Shaping a minibinder against TsaE

The target is the tRNA threonylcarbamoyladenosine biosynthesis protein TsaE from Bacteroidota: MSSTLLIKVPDQNELNTGLAKHLLELYGDYKIVLCYAPMGAGKTTLIKEFCKALGSTDNFGSPTYSIVNEYKYPGGKIFHFDLYRLKNKEELMDLGIEEYLDSGHYCFFEWPELAEDLIKSKYKKIEIEVNENIRYLRVSNK

The starting design is an 82-residue minibinder: ENEEELLKKLKAKRKKAKEEIKKLAEENKDIISVKIYPDGVKVKAKNKEAFKKVLKKYAEVEKKYGVLGVAPFEFSIELENQ

Predicted complex (target, then binder):
């Protein structure tokens, strides 16, 4: 059972670049981040803030239809996945997911359920819950 | 078997970590509550500036001792609604 950092903020606006920067600093070189959250909770916003905190200046779009978007930052590349539309692990393997996971670049996942079992290295797991606009972020290492 | 000895070392380091968090709260009026438990810490910050200080202190303490991210332990940081 892993330990937990619980972050409680009053609304989605607090899922900002400052918070993202602190979260990135907490776990050093963890390059794989899984974001579990219900629709509208702020997972895409938080991942955009992670990309900004890393120094990327690219135009960020949602990867819901493309499955993965690639961005550049001073330290390399950032891959932003949205697995919502995938039906099974075979489709995930067809994307070449293991090459991304082994690349040493950042991989941020929305709807990460299909991918979690395939991760052989350490990763950060962020779970967002919403209650009356309050966001509860549960951050754990895996 | 060193499991009991490792647990004692973990608890001792956690005690030091908890004292650093408690001291931060004593020195900053905008950290409006700190609750210390055997397996956790809960901190409430009045504003964004204090909230960031707590997050920074947590990161410093974890780098220094390496004990707050080890199961089972819960660290809770709340930003008060503005």
């Amino acid at each position: 059972m892993s330990s937990t950092l619980l972050i409680k903020v009053p609304d989605q606006n607090e899922l900002n670049t400052g918070l993202a920067k602190h979260l990135l600093e907490l776990y050093g070189d963890y390059k794989i981040v899984l974001c579990y959250a219900p629709m509208g909770a702020g997972k895409t916003t938080l991942i955009k803030e992670f990309c900004k905190a890393l120094g990327s200046t690219d135009n960020f779009g949602s990867p819901t239809y493309s499955i993965v978007n690639e961005y550049k930052y001073p330290g390399g590349k950032i891959f932003h996945f949205d697995l919502y539309r995938l039906k099974n692990k075979e489709e995930l393997m067809d994307l070449g997911i293991e090459e991304y996971l082994d690349s040493g670049h950042y991989c941020f996942f929305e709807w990460p359920e299909l991918a979690e079992d395939l991760i052989k290295s350490k990763y950060k797991k962020i779970e967002i819950e919403v209650n009356e606009n309050i966001r509860y972020l549960r951050v754990s290492n895996k | 078997e060193n499991e009991e000895e490792l647990l004692k070392k973990l608890k001792a380091k956690r005690k030091k970590a908890k004292e650093e968090i408690k001291k931060l709260a004593e020195e900053n009026k905008d950290i409006i509550s700190v609750k210390i438990y055997p397996d956790g810490v809960k901190v409430k910050a009045k504003n964004k500036e204090a909230f960031k200080k707590v997050l920074k202190k947590y990161a410093e303490v974890e780098k220094k001792y390496g004990v707050l991210g080890v199961a089972p332990f819960e660290f809770s940081i709340e930003l008060e609604n503005q």

The site lies at the target's N-terminal end. The binder's third strand pairs with the backbone of target Thr4, Leu6 and Lys8, while its second helix covers target Leu5, Ile7, His22 and Leu26. All structures and outcomes here come from calculation, not from laboratory measurement. Each variant is compared with the parent, the best design so far, and edits always refer to binder residues.

What happens with Phe51 to Arg, Ala71 to Leu and Glu80 to Arg? Phe51 rests on target Ile7 and Val9, Ala71 meets Met1 and Ser2, and Glu80 grazes Pro10. Computed binding falls sharply, and no reliable complex emerges. Burying arginine's charge against nonpolar side chains is a plausible cause, though the edits cannot be separated.

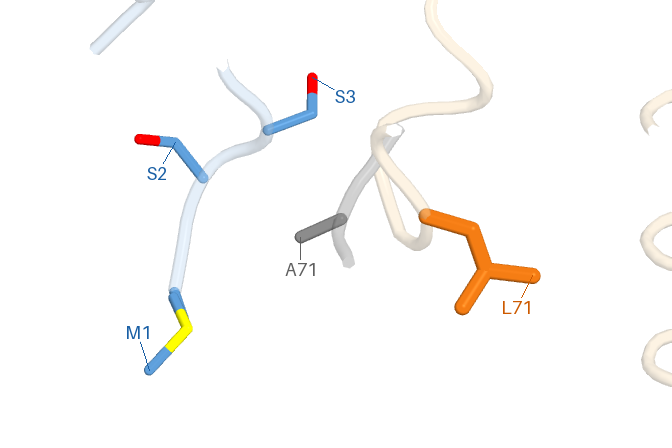
Ala71 to Leu, overlaid on the parent's pose near target Met1, Ser2 and Ser3, with the old side chain gray, the new one orange and target residues blue. Only one of the repeated predictions is pictured each time, with dashes for its possible hydrogen bonds; the discussion ignores those that don't recur across predictions.

What about Phe51 to Leu, Glu74 to Lys and Glu78 to Asn? Besides Phe51's packing, this involves Glu74, which brushes target Thr4, Leu6 and Arg138, and Glu78, which forms a salt bridge with Lys8. The variant ranks far lower, with no dependable placement. Losing that charge pair may contribute.

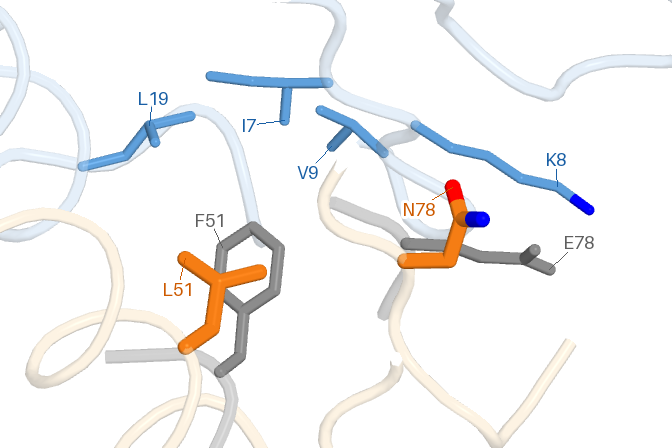
Phe51 to Leu and Glu78 to Asn, with target Ile7, Lys8, Val9 and Leu19.

How does Leu79 to Ile fare alone? Leu79 pairs its backbone with target Lys8 and lies against Val9, Pro10 and Glu14. The calculation strongly disfavors it and cannot settle on a pose. Isoleucine branches closer to the backbone than leucine, so shape probably matters here as well as hydrophobicity.

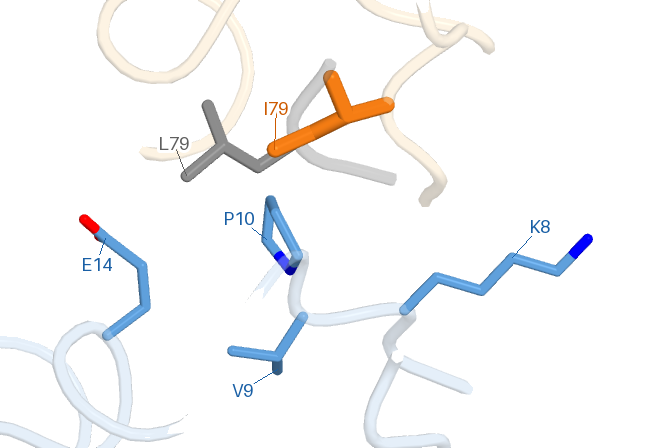
Leu79 to Ile, with target Lys8, Val9, Pro10 and Glu14.

Suppose we combine Leu55 to Glu, Leu68 to Thr, Phe73 to Val and Phe75 to Val? Leu55 contacts target His22, Leu68 skims Ser3, and both phenylalanines hydrogen-bond through the backbone, with Phe75 also covering Leu5. Computed binding goes down steeply, leaving the pose uncertain. An added charge and smaller side chains may together erode the nonpolar face.

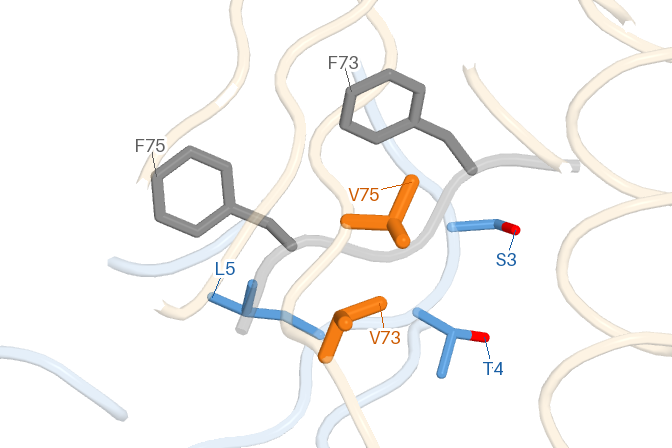
Phe75 to Val and Phe73 to Val, with target Ser3, Thr4 and Leu5.

Where do Leu55 to Ala, Phe75 to Leu and Leu79 to Ile lead? The old residues touch target His22, Leu5 and the Lys8 to Pro10 stretch, respectively. This variant ranks much lower and has no trustworthy pose. Ile79 was enough to do that alone, so we learn little about its companions.

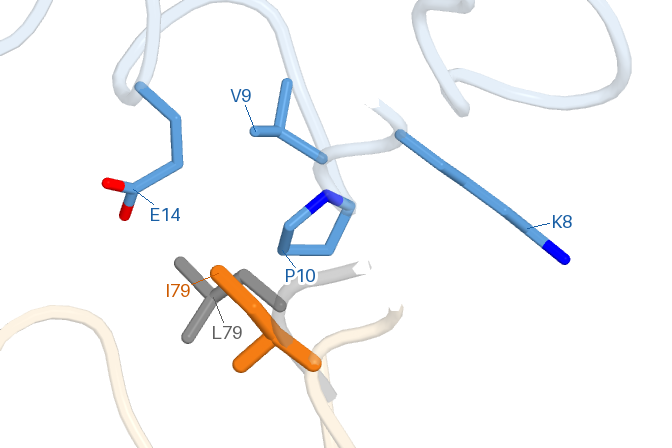
Leu79 to Ile, overlaid on the parent's pose beside target Lys8, Val9, Pro10 and Glu14.

What follows from Tyr58 to Met, Ala59 to Asn, Ala71 to Thr and Phe73 to His? Tyr58 spans target Leu5 and Leu26, Ala59 also touches Leu26, and the two loop residues meet the target's first few positions. The set is heavily disfavored, and the model cannot place it with confidence. Losing the ring over the two leucines is one possible explanation.

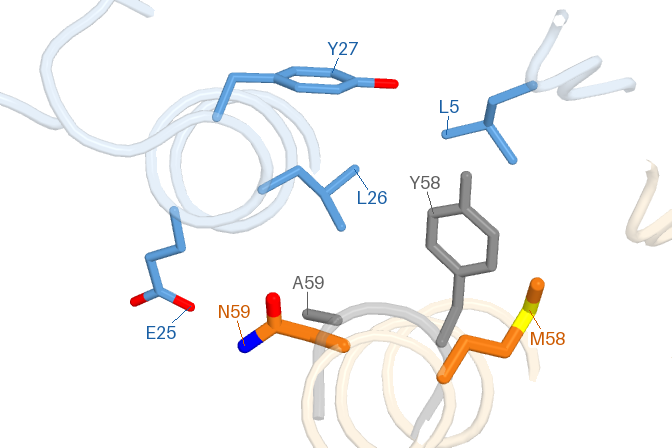
Ala59 to Asn and Tyr58 to Met, overlaid on the parent's pose near target Leu5, Glu25, Leu26 and Tyr27.

And Lys52 to Gly, Leu55 to Met and Ala59 to Glu? Lys52 hardly reaches target His22, Leu55 leans on it, and Ala59 sits against Leu26. Computed binding goes up, and this variant becomes the parent. Met55 touches target Leu5 and Ile7 as well as His22, suggesting that its longer, flexible chain fills the space between the target's strand and helix. Glu59 keeps the Leu26 contact despite the like charge of nearby target Glu25. No edit can take sole credit.

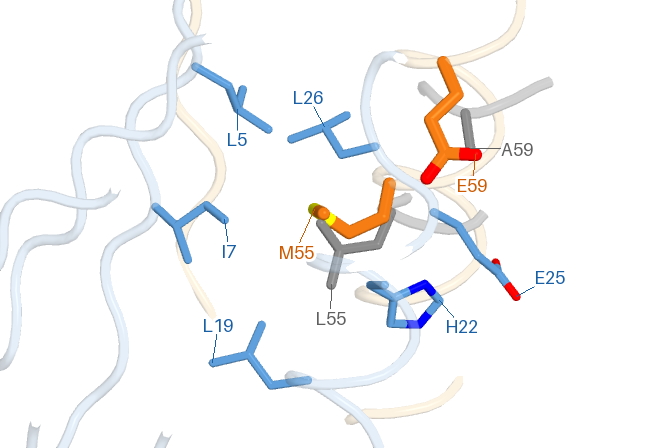
Leu55 to Met and Ala59 to Glu, with target Leu5, Ile7, His22, Glu25 and Leu26.

What do Phe75 to Glu, Ser76 to Asp and Glu78 to Leu do? These strand residues contact target Leu5, Leu6 and Lys8 in turn. The ranking drops a long way, and no credible pose remains. The likely trouble is reversed chemistry: acids now face leucines, and a leucine faces a lysine.

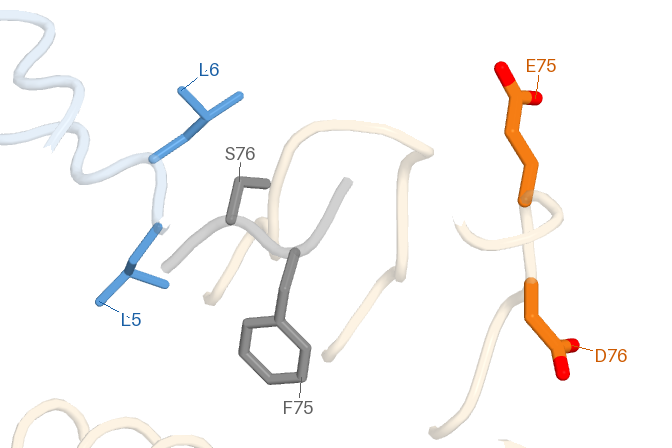
Phe75 to Glu and Ser76 to Asp, overlaid on the parent's pose beside target Leu5 and Leu6.

Now take Glu59 to Lys, Phe75 to Val, Ser76 to Asn and Glu78 to Arg: what would you expect? Glu59 lies by target Glu25 and Leu26, and the others again contact Leu5, Leu6 and Lys8. Computed binding plunges, with the placement unresolved. Arg78 could repel target Lys8, and valine may be too small to cover Leu5.

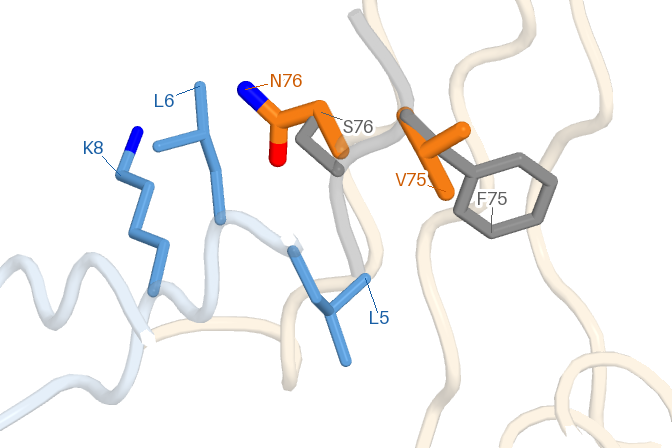
Phe75 to Val and Ser76 to Asn, overlaid on the parent's pose with target Leu5, Leu6 and Lys8.

How about Glu59 to Phe, Ile77 to Phe and Leu79 to Met? Glu59 touches target Leu26, Ile77 rests on Leu5 while pairing with Leu6 and Lys8, and Leu79 meets Pro10 and Glu14. The calculation disfavors this variant by a wide margin and finds no convincing complex. Changing side-chain shapes along the paired strand may disturb its fit.

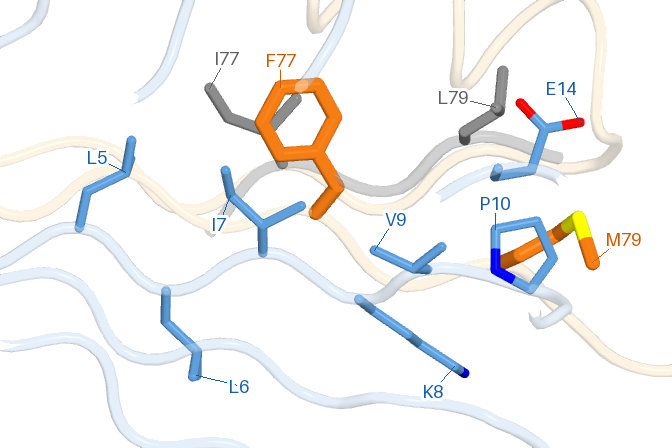
Ile77 to Phe and Leu79 to Met, with target Leu5 through Pro10 and Glu14.

What does Asn81 to Lys do by itself? Asn81 sits in the binder's tail against target Pro10. The variant ranks higher and is the new parent. Lys81 still touches Pro10, while small contacts come and go elsewhere, so the contacts give no clear reason. A positive charge might suit nearby target Asp11 and Glu14, but no salt bridge appears.

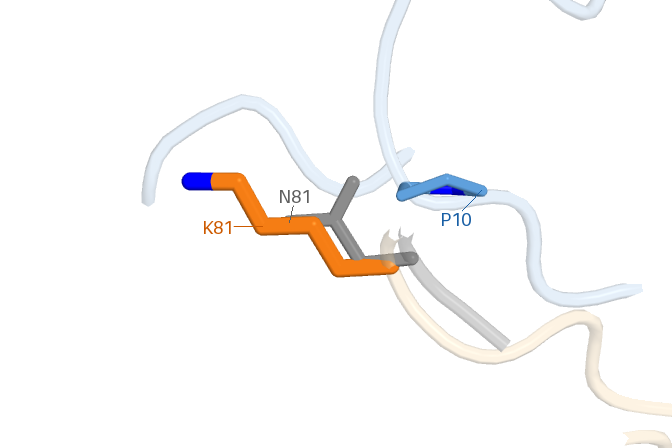
Asn81 to Lys, with target Pro10.

And Lys48 to Met? Lys48, on the second helix, forms a salt bridge with target Glu14. Computed binding is essentially unchanged, so the parent stays. The pose shifts, and Met48 settles against target Gly18, Leu19 and His22. New packing apparently offsets the lost charge pair.

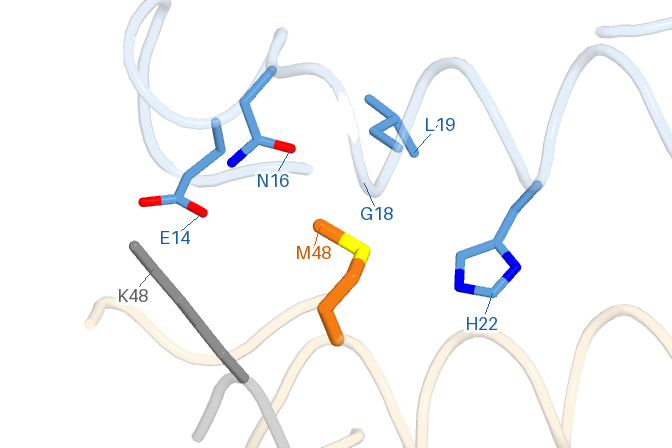
Lys48 to Met, with target Glu14, Gly18, Leu19 and His22.

What if Lys48 to Met comes with Lys35 to Glu and Val61 to Leu? Lys48 pairs with target Glu14, while the other two have no lasting target contact. This combination is favored by the calculation, and all three edits carry forward. Met48 again moves onto the target helix, and Met55 adds target Leu5, Leu23 and Leu26. Since Met48 alone made no difference, the other edits probably help indirectly, though neither touches the target steadily.

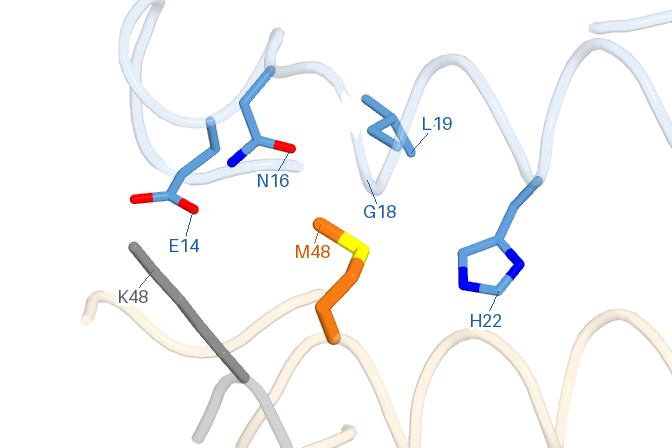
Lys48 to Met in the combined variant, with target Glu14, Gly18, Leu19 and His22.

What comes of Met48 to Leu? Met48 lies across target Gly18, Leu19 and His22. Computed binding goes down, and methionine stays. Leu48 keeps the first two contacts and has a backbone hydrogen bond to His22, but no longer packs against it, and binder Met55 loses target Leu23. The shorter, branched chain seems to fit this surface less well.

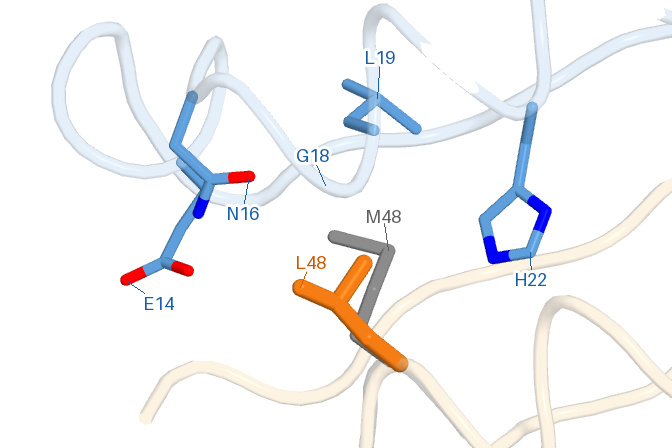
Met48 to Leu, with target Gly18, Leu19 and His22.

How do Ile21 to Val, Phe51 to Leu, Gly69 to Phe and Glu74 to Lys fare together? Ile21 has no steady target contact, Phe51 covers target Ile7 and Leu19, Gly69 hydrogen-bonds to Thr4, and Glu74 touches Leu6 and pairs with Arg138. The variant ranks higher and takes over as parent. Phe69 keeps the Thr4 bond and adds packing and a backbone bond at target Ser3, possibly securing the N-terminus. Leu51 now meets His22, and Lys74 keeps Leu6 without the salt bridge. Both appeared in an earlier, strongly disfavored variant, which points toward its Asn78 or the different parent as the cause there.

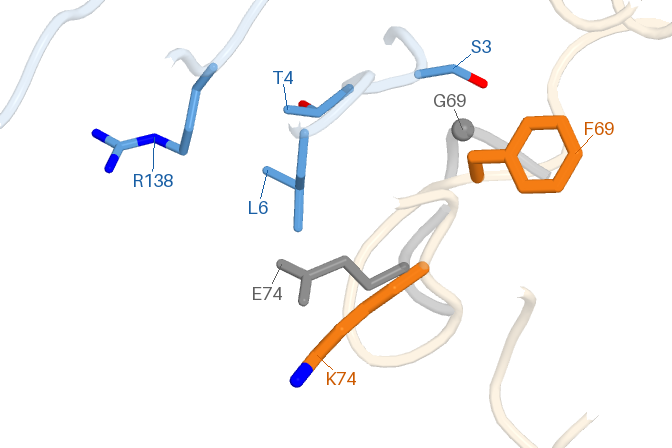
Gly69 to Phe and Glu74 to Lys, with target Ser3, Thr4, Leu6 and Arg138.

What happens with Phe75 to Leu alone? Phe75 covers target Leu5 and pairs with the Leu6 backbone. The ranking holds about level, and the parent is kept. Leu75 preserves both contacts, so an aromatic ring appears unnecessary here.

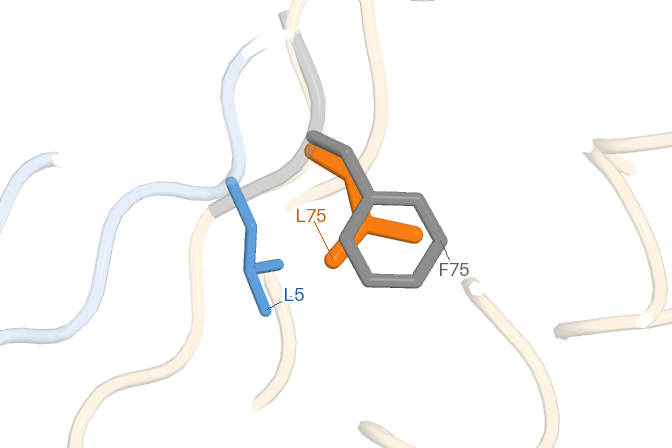
Phe75 to Leu, with target Leu5.

The best design overall is therefore the variant that introduced Phe69. It ranks far above the start, with a confidently predicted interface: ENEEELLKKLKAKRKKAKEEVKKLAEENKDIISVEIYPDGVKVKAKNMEALGKVMKKYEELEKKYGVLFVAPFKFSIELEKQ

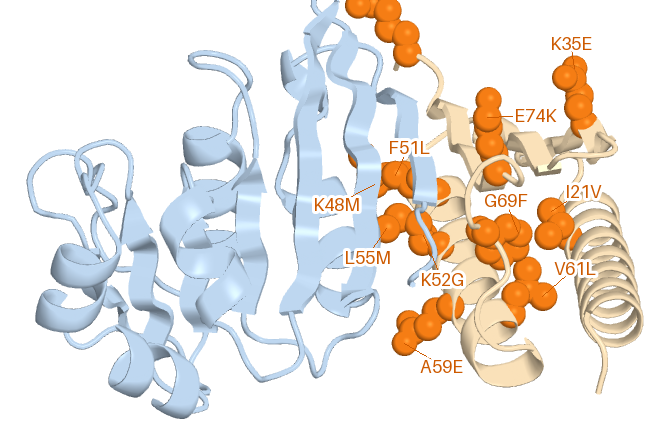
The final complex, with the target pale blue, the binder pale orange and side chains that differ from the start as orange spheres.

So what does this target want? The predictions favor a binder strand paired with target Leu6 and Lys8, carrying phenylalanine or leucine at 75, isoleucine at 77, glutamate at 78 opposite Lys8, and leucine at 79. They favor a helix with flexible methionines at 48 and 55 and tyrosine at 58, covering target Leu5, Ile7, Leu19, His22, Leu23 and Leu26. At the edges, binder Lys81 lies by target Pro10, and the loop around Phe69 holds target Ser3 and Thr4. The salt bridges to target Glu14 and Arg138 appear dispensable.

The clearest edits to avoid are isoleucine at 79 and leucine in place of Met48. Charges at 51, 55 or 75, valine at 75 and loss of Glu78 also look risky, although that evidence comes only from combined edits.